Substitutions in a minibinder against an Arenimonas response regulator

The target is a response regulator from Arenimonas, or possibly one domain of it: FAIEVPRAAPAPAAAVAAEPNPPEPPRSRVLVVDNDPAVLRGMQALLSGWQCEVLAARDADQALRLVALGAPDLMLLDYHLDGGQTGLGLRERLAAAMPPCPCVIITADHSTQVRDAVSGAGCSLLHKPLKPLALKSVMARLLAAQAR

The starting design is a 73-residue minibinder: SRREIRELKQYFEEVTEGDDEFRELYEEAYRRRSVRLFRRKLRRHFRKYPMTDEADFQELMTAFERLMELLAQ

Backbone model:
Amino acid sequence: FAIEVPRAAPAPAAAVAAEPNPPEPPRSRVLVVDNDPAVLRGMQALLSGWQCEVLAARDADQALRLVALGAPDLMLLDYHLDGGQTGLGLRERLAAAMPPCPCVIITADHSTQVRDAVSGAGCSLLHKPLKPLALKSVMARLLAAQAR
Amino acid sequence: SRREIRELKQYFEEVTEGDDEFRELYEEAYRRRSVRLFRRKLRRHFRKYPMTDEADFQELMTAFERLMELLAQ
Repeated sequence: FAIEVPRAAPAPAAAVAAEPNPPEPPRSRVLVVDNDPAVLRGMQALLSGWQCEVLAARDADQALRLVALGAPDLMLLDYHLDGGQTGLGLRERLAAAMPPCPCVIITADHSTQVRDAVSGAGCSLLHKPLKPLALKSVMARLLAAQAR
Repeated sequence: SRREIRELKQYFEEVTEGDDEFRELYEEAYRRRSVRLFRRKLRRHFRKYPMTDEADFQELMTAFERLMELLAQ
């Protein structure tokens, strides 16, 4: 974007010069499902920088295999998956295999049909291209609610 | 410029997407044209969520201060 919105550089080492007393919390496990490998690599880099463990899947079958090995704390699902499947359909399949897990649908599709479907399913919705801070804010809220 | 204003407003629509409390505090501070109100409410909001940090806070403050500056021209 060609606006003068400040670029968030993560706070560098100077921001952490004071030694914290509290122990580090366990890493949140975040499942990311998107058929675009560049999106998965970008999301993995971003989420790892936020000290999350990333479970990256390119399709529903990979997502189900990863979750069978251990449930995530949060799911970030693309809405349009291969084979006409949706992120909401995948969420329902995953829900049969794990405890309740908060879900964010991330999509480039701005149609009212997608918006209504995601809202009706009780998922949070974010649109591509994703502002890192928008994602971080939603994740922080959902993960904080999960830990309570 | 009017383009910069639109892009900053779009930025805030995007960063507050999915968080009604965050969107509401932005919209109130925007209506009142108040950097001080935005700073206070944003600080209170982010205190609830340890994952967010000082760099996140400063990004949002810089953007909001710029938006208020442009609207005052």

The site on the target comprises a helical face (Leu133, Ala134, Lys136, Ser137, Val138, Ala140, Arg141 and Ala144), a stretch of strand (Leu125 to His127) and the loop residue Lys131. The binder approaches it with four helices and their connecting loops. All structures and binding effects described here are computed, and none has been measured. Substitutions are always in the binder, and each mutant is made from and compared with the baseline, the best design up to that point.

Val15Leu, in the first helix, gives a poorer predicted binder than the starting design. Valine rests against the target's Lys131, whereas leucine reaches Leu133 and Ala134 instead. The new partners are hydrophobic, but the longer side chain may fit this space less comfortably.

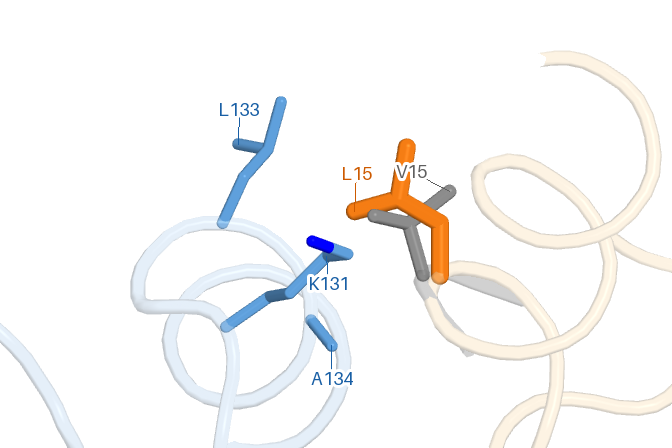
Val15Leu beside the target's Lys131, Leu133 and Ala134, with the old side chain in gray, the new one in orange and target residues in blue. The close-ups each come from a single predicted structure, whose polar contacts are dashed; the discussion ignores those that don't recur across predictions.

With Phe22Tyr and Asp56Tyr together, the design is a far poorer predicted binder. In the baseline, Phe22 in the second helix lies against the target's Ser137, while Asp56 in the fourth touches Leu133 and forms a salt bridge with Lys136. The mutant cannot be placed reliably on the target. Loss of the acidic partner for Lys136 is a plausible cause, although the substitutions are not separated.

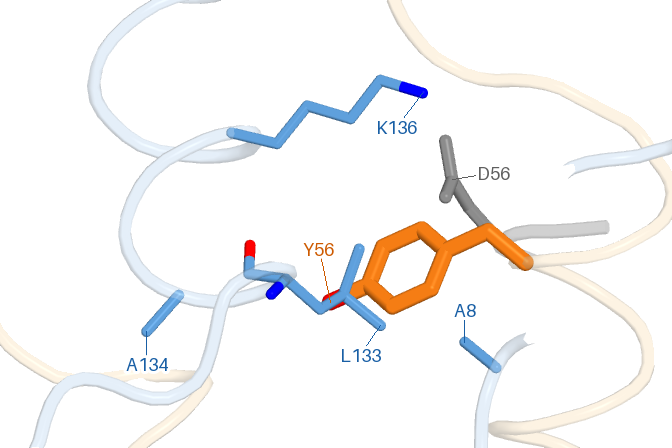
Asp56Tyr laid onto the baseline pose, near the target's Leu133, Ala134 and Lys136.

Glu7Asp combined with Glu59Phe also yields a much poorer predicted binder. Glu7, in the first helix, has no lasting contact, while Glu59, in the fourth, leans on the target's Leu133. A phenyl ring might seem a natural neighbour for leucine, yet no dependable pose emerges. Either its bulk or aspartate's weaker helix preference could contribute.

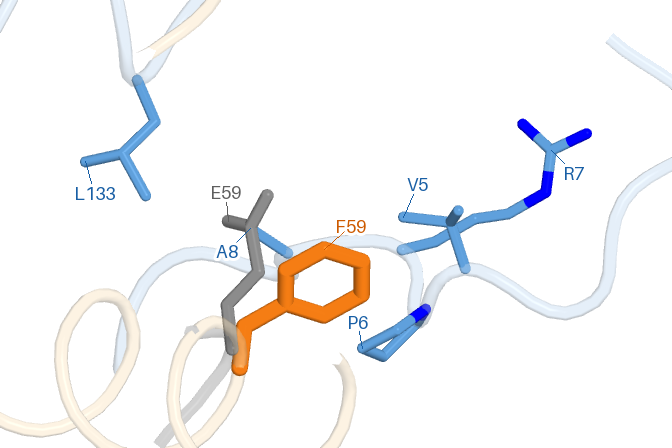
Glu59Phe laid onto the baseline pose, near the target's Leu133 and its residues Val5 to Ala8.

The Glu65Arg mutant is a better predicted binder and becomes the baseline. Neither side chain at this fourth-helix position makes steady contact with the target, so the contacts do not explain the gain. The charge reversal may act indirectly.

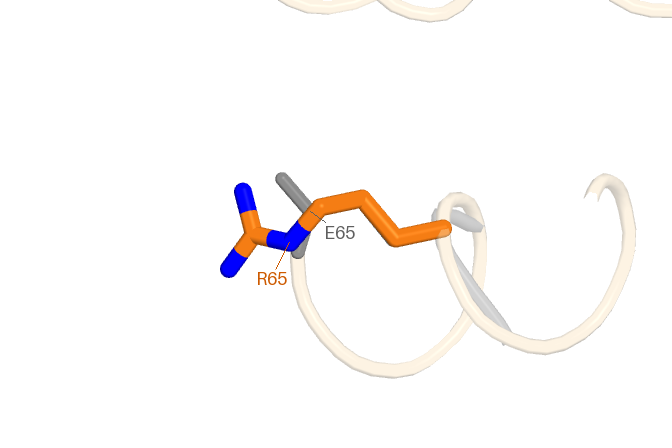
Glu65Arg, with the old binder laid onto the new pose and no target residue close enough to draw.

Adding Arg6Glu, Asp19Asn and Ala63Pro produces a better predicted binder again, and all three are carried forward. Positions 6 and 63, in the first and fourth helices, have no steady target contact before or after. In the first loop, Asp19 donates or accepts a hydrogen bond with the target's Ser137; Asn19 keeps that partner and also bonds to its backbone. The binder's Val15 now meets Leu133 as well. An amide can both donate and accept hydrogen bonds, which may suit this spot, but its contribution is not isolated.

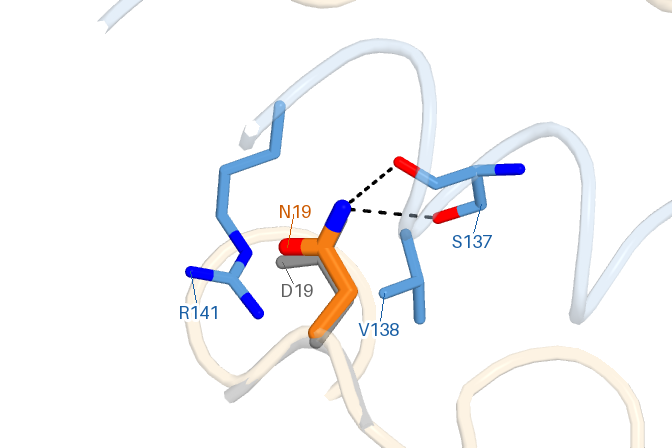
Asp19Asn beside the target's Ser137, Val138 and Arg141.

A far poorer predicted binder results from Asn19Gln with Met51Val. The longer Gln19 still bonds to the target's Ser137 and now touches Arg141, but loses the bond to the serine backbone. Met51, in the loop before the fourth helix, spreads across the target's Trp50, Lys136, Met139 and Ala140 and makes a backbone hydrogen bond to Lys136. Valine retains only Ala140, probably because it is too short to cover this largely hydrophobic patch.

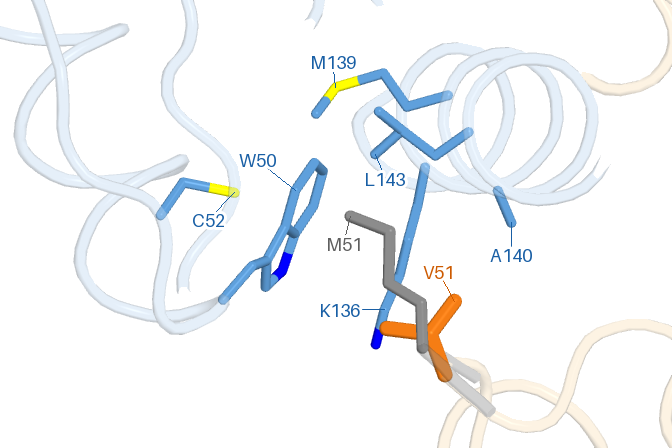
Met51Val among the target's Trp50, Lys136, Met139 and Ala140.

Gly18Glu alone makes the design a much poorer predicted binder. Glycine's backbone hydrogen bond to the target's Arg141 survives, and glutamate adds hydrogen bonds to Ser124 and the Leu125 backbone, along with contact with Val138. The binder's Asn19 also reaches Arg141. However, the binder's Glu17 loses its contact with Leu126 and its hydrogen bond to His127. A side chain at position 18 appears to disturb how the loop sits against the strand, at a cost the new contacts do not repay.

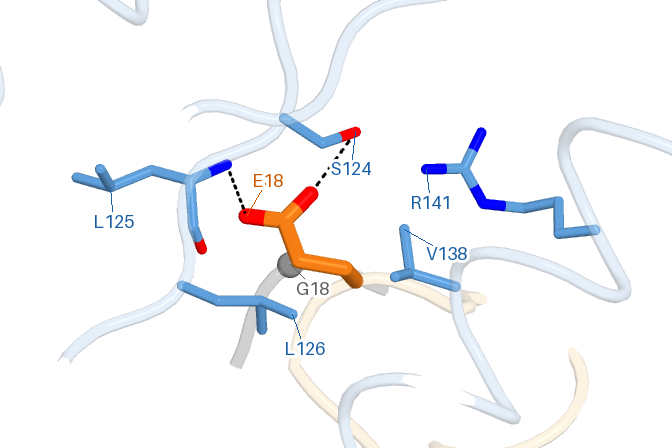
Gly18Glu near the target's Ser124, Leu125, Val138 and Arg141.

The triple mutant Glu17Tyr, Met51Tyr and Thr52Tyr is a far poorer predicted binder. Tyr17 lies against the target's Leu125, giving up glutamate's contacts with Leu126 and His127. Tyr51 keeps the backbone bond to Lys136 and the contact with Ala140, but trades Trp50 and Met139 for Leu143 and a hydrogen bond to Ser28. Position 52 only grazes the target in either form. Elsewhere, the binder's Val15 gains a backbone bond to Ser137 as Asn19 loses its bond there. The bulky rings seem to rearrange both loops' contacts, though none can be blamed individually.

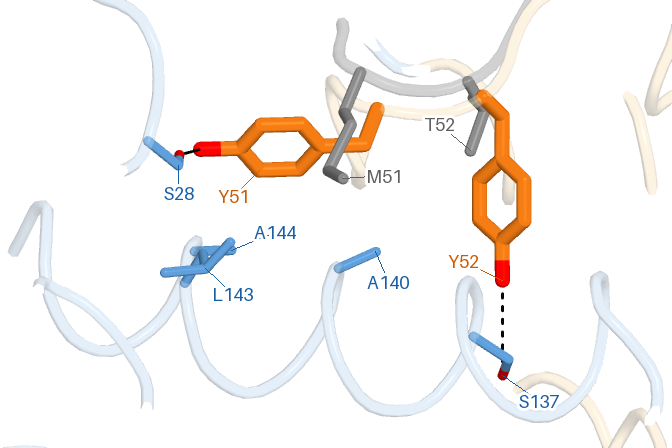
Met51Tyr and Thr52Tyr near the target's Ser28, Ser137, Ala140 and Leu143, with the old binder laid onto the new pose.

Val15Leu, Glu17Gln and Pro50Glu together give a poorer predicted binder. Leu15 extends beyond the target's Leu133 to Lys131 and Ala134. Gln17 stays on Leu126 but bonds to the backbone of His127 instead of its side chain, and loop position 50 remains out of steady contact. The pose shifts: the binder's Asn19 loses its bond to Ser137, and Met51 gains contact with that serine while losing Trp50 and its backbone bond to Lys136. The result agrees with the earlier cost of Val15Leu.

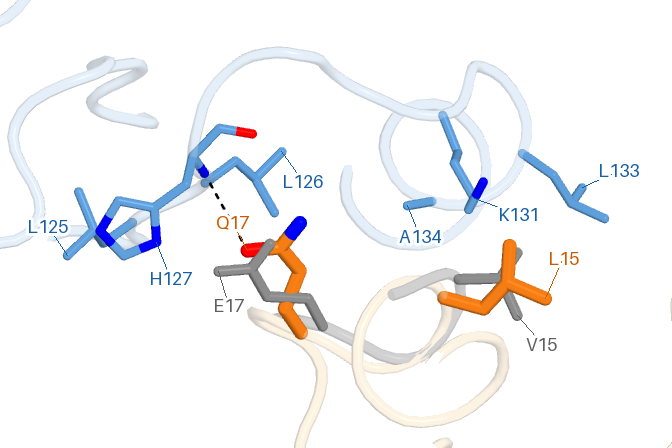
Glu17Gln and Val15Leu near the target's Leu126, His127, Lys131, Leu133 and Ala134.

Phe22Leu paired with Pro50Gly is a better predicted binder, and this mutant is the new baseline. Leucine only brushes the target's Ser137, on which phenylalanine rested, and position 50 still has no steady contact. The binder's Asn19 loses its bond to Ser137, and Met51 loses Trp50 and its backbone bond to Lys136. These losses do not explain an improvement. A smaller residue at 22 or a more flexible loop at 50 may relieve strain.

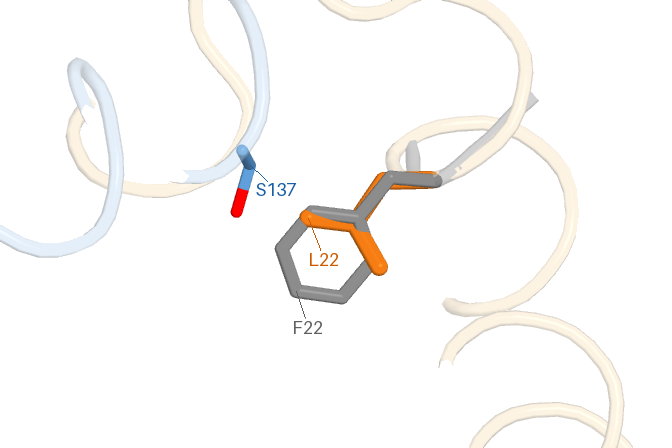
Phe22Leu beside the target's Ser137.

Although chemically conservative, Asp56Glu makes a poorer predicted binder. Glutamate preserves the contacts with the target's Leu133 and Lys136, including the salt bridge, but the binder's Asp53 loses its own bridge to that lysine. The extra methylene group may keep Lys136 from engaging both acids.

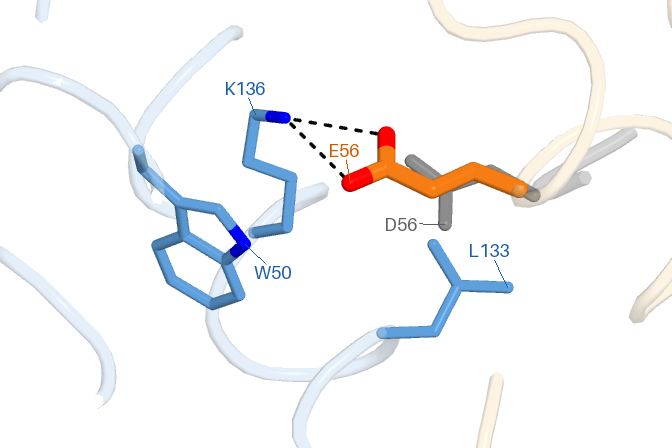
Asp56Glu near the target's Trp50, Leu133 and Lys136.

The combination of Tyr11Gly, Val15Thr and Asp56Tyr is a far poorer predicted binder. It removes the ring lying on the target's Lys131, puts a hydroxyl where valine met Leu133, and withdraws an acid from Lys136. The model finds no trustworthy pose. Glycine may also loosen the first helix, so the blame cannot be assigned, but both mutants containing Tyr56 have fared alike.

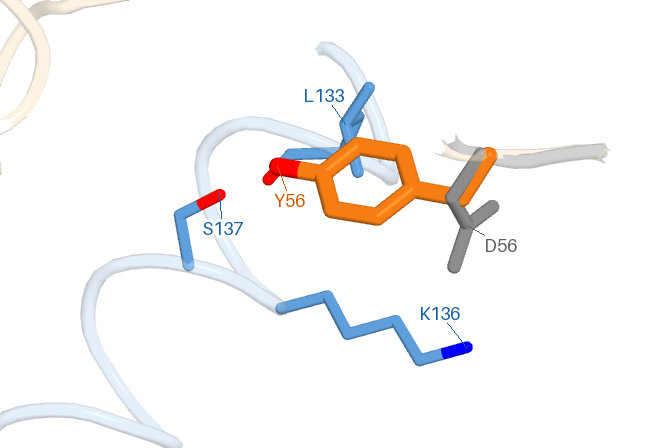
Asp56Tyr laid onto the baseline pose, near the target's Leu133, Lys136 and Ser137.

Glu14Asp, Leu22Tyr and Asp56Glu likewise amount to a much poorer predicted binder. The shorter Asp14, in the first helix, still touches the target's Lys131 but forfeits the salt bridge. Tyr22 presses on Ser137, to which the binder's Asn19 and His45 gain hydrogen bonds, and Met51 moves from Ala140 to Lys136. Glu56 keeps its bridge to Lys136, while Asp53 again loses its own. Weaker pairing with both lysines probably outweighs the gains at the serine.

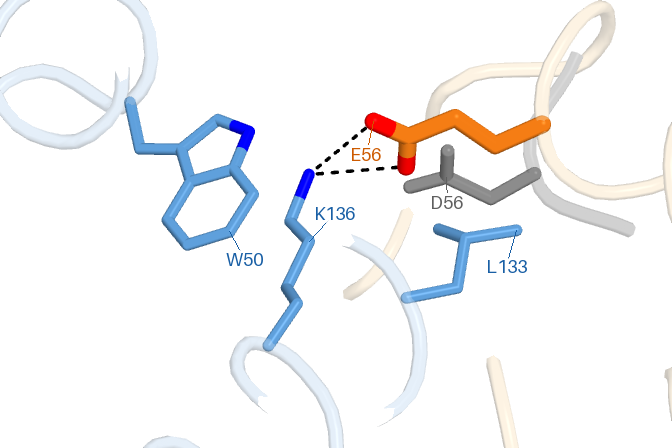
Asp56Glu within the triple mutant, near the target's Trp50, Leu133 and Lys136.

On its own, Leu22Tyr gives a poorer predicted binder. The ring makes fuller contact with the target's Ser137 than leucine does, and the binder's Asn19 recovers its bond there, but the bridge from Asp53 to Lys136 disappears. Bulk at position 22 may displace the binder enough to affect a different loop.

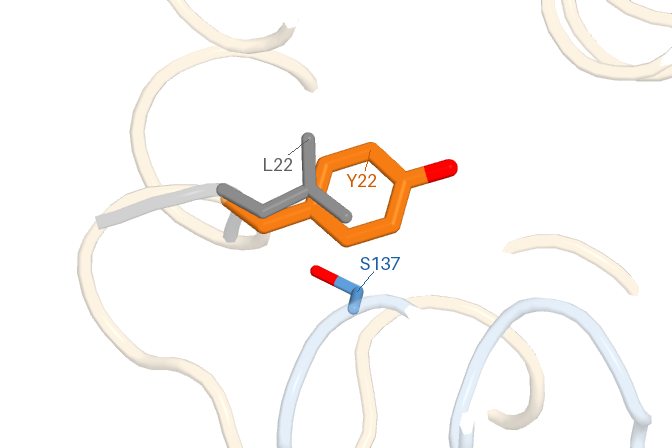
Leu22Tyr beside the target's Ser137.

Tyr11Glu is neither a better nor a poorer predicted binder, and the baseline stands. Tyrosine lies against the target's Lys131, whereas glutamate scarcely reaches it and forms no salt bridge. The aromatic contact therefore seems dispensable, unless the added negative charge compensates for it.

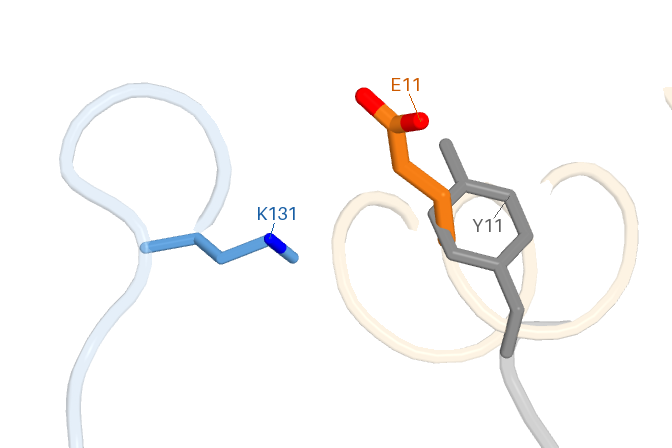
Tyr11Glu beside the target's Lys131.

With Arg3Glu, the design is about as good a predicted binder as before, and the substitution is not kept. Neither residue at the start of the first helix steadily touches the target, consistent with the lack of effect.

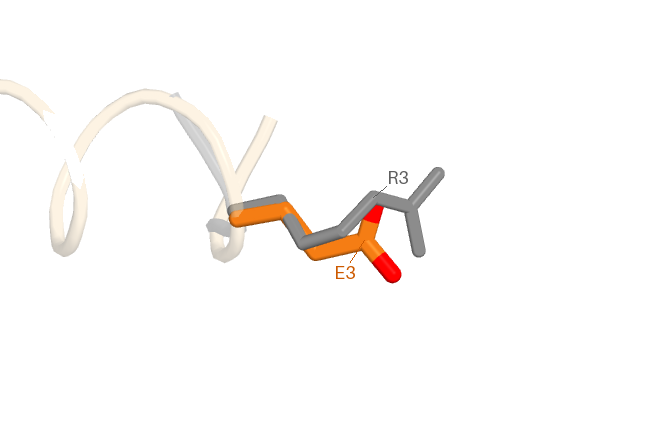
Arg3Glu, with no target residue close enough to draw.

Leu60Trp, in the fourth helix, leaves a poorer predicted binder. Both side chains rest on the target's Leu133, so the larger ring finds no new partner. Meanwhile, the binder's Val15 gains contact with Lys131 and Tyr11 loses it, suggesting that tryptophan crowds the site and nudges the first helix.

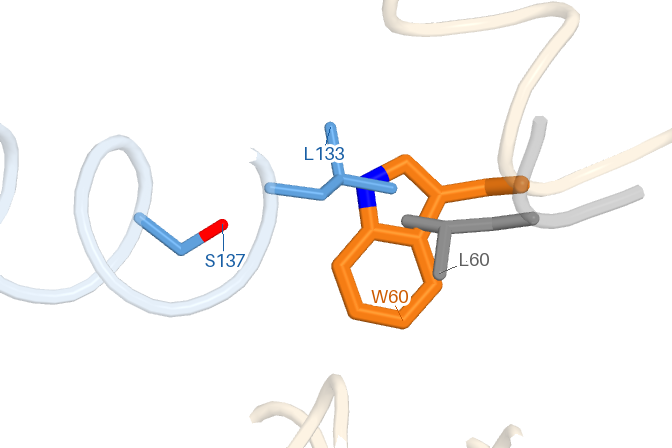
Leu60Trp near the target's Leu133 and Ser137.

The mutant carrying Asn19Tyr, Tyr49Phe and Glu59Asp is a far poorer predicted binder. In the baseline, Asn19 lightly touches the target's Ser137, Val138 and Arg141, Tyr49 in the third helix covers Ala140, Arg141 and Ala144, and Glu59 meets Leu133. The mutant's placement is too uncertain to read contacts from. Crowding at 19 is plausible, but the lost hydroxyl at 49 or the shorter acid at 59 could also matter.

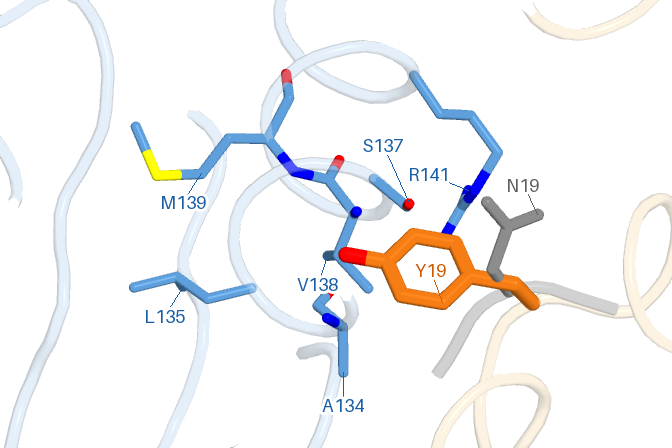
Asn19Tyr laid onto the baseline pose, near the target's Ser137, Val138 and Arg141.

The best design overall carries Arg6Glu, Asp19Asn, Phe22Leu, Pro50Gly, Ala63Pro and Glu65Arg. It is a far better predicted binder than the starting design, and its interface is modelled with confidence. Its sequence is: SRREIEELKQYFEEVTEGNDELRELYEEAYRRRSVRLFRRKLRRHFRKYGMTDEADFQELMTPFRRLMELLAQ

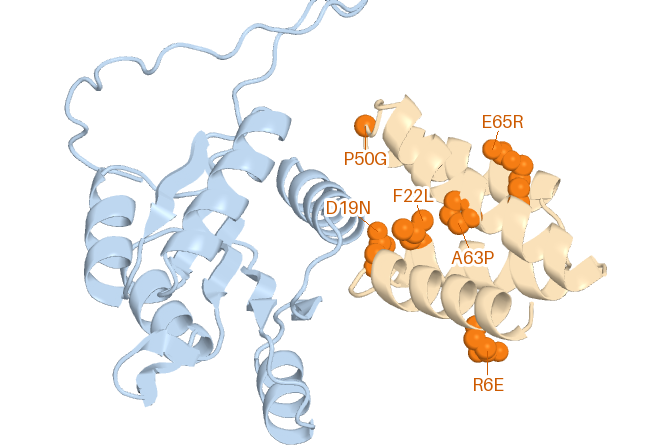
The final complex, with the target in pale blue, the binder in pale orange and the side chains that differ from the start as orange spheres.

Against this target, the predictions favor acids of suitable length facing the two lysines: binder Asp53 and Asp56 for Lys136, and probably Glu14 for Lys131. They favor modest side chains around the target's Leu133, where binder Val15 and Leu60 do better than larger replacements and Glu59 also sits. In the first loop, they favor Gly18, whose backbone bonds to Arg141, with Glu17 holding Leu126 and His127. Binder Tyr49 and Met51 cover the surface around the target's Ala140, though their replacements appear only in combination. Position 22 does better as leucine than as tyrosine, while position 11 tolerates glutamate. The main things to avoid are added bulk at the interface, a side chain at position 18, and changes that cost Lys136 an acidic partner. New contacts alone are a poor guide, since several poorer predicted binders gain them while every retained substitution lies outside or at the margin of the final interface.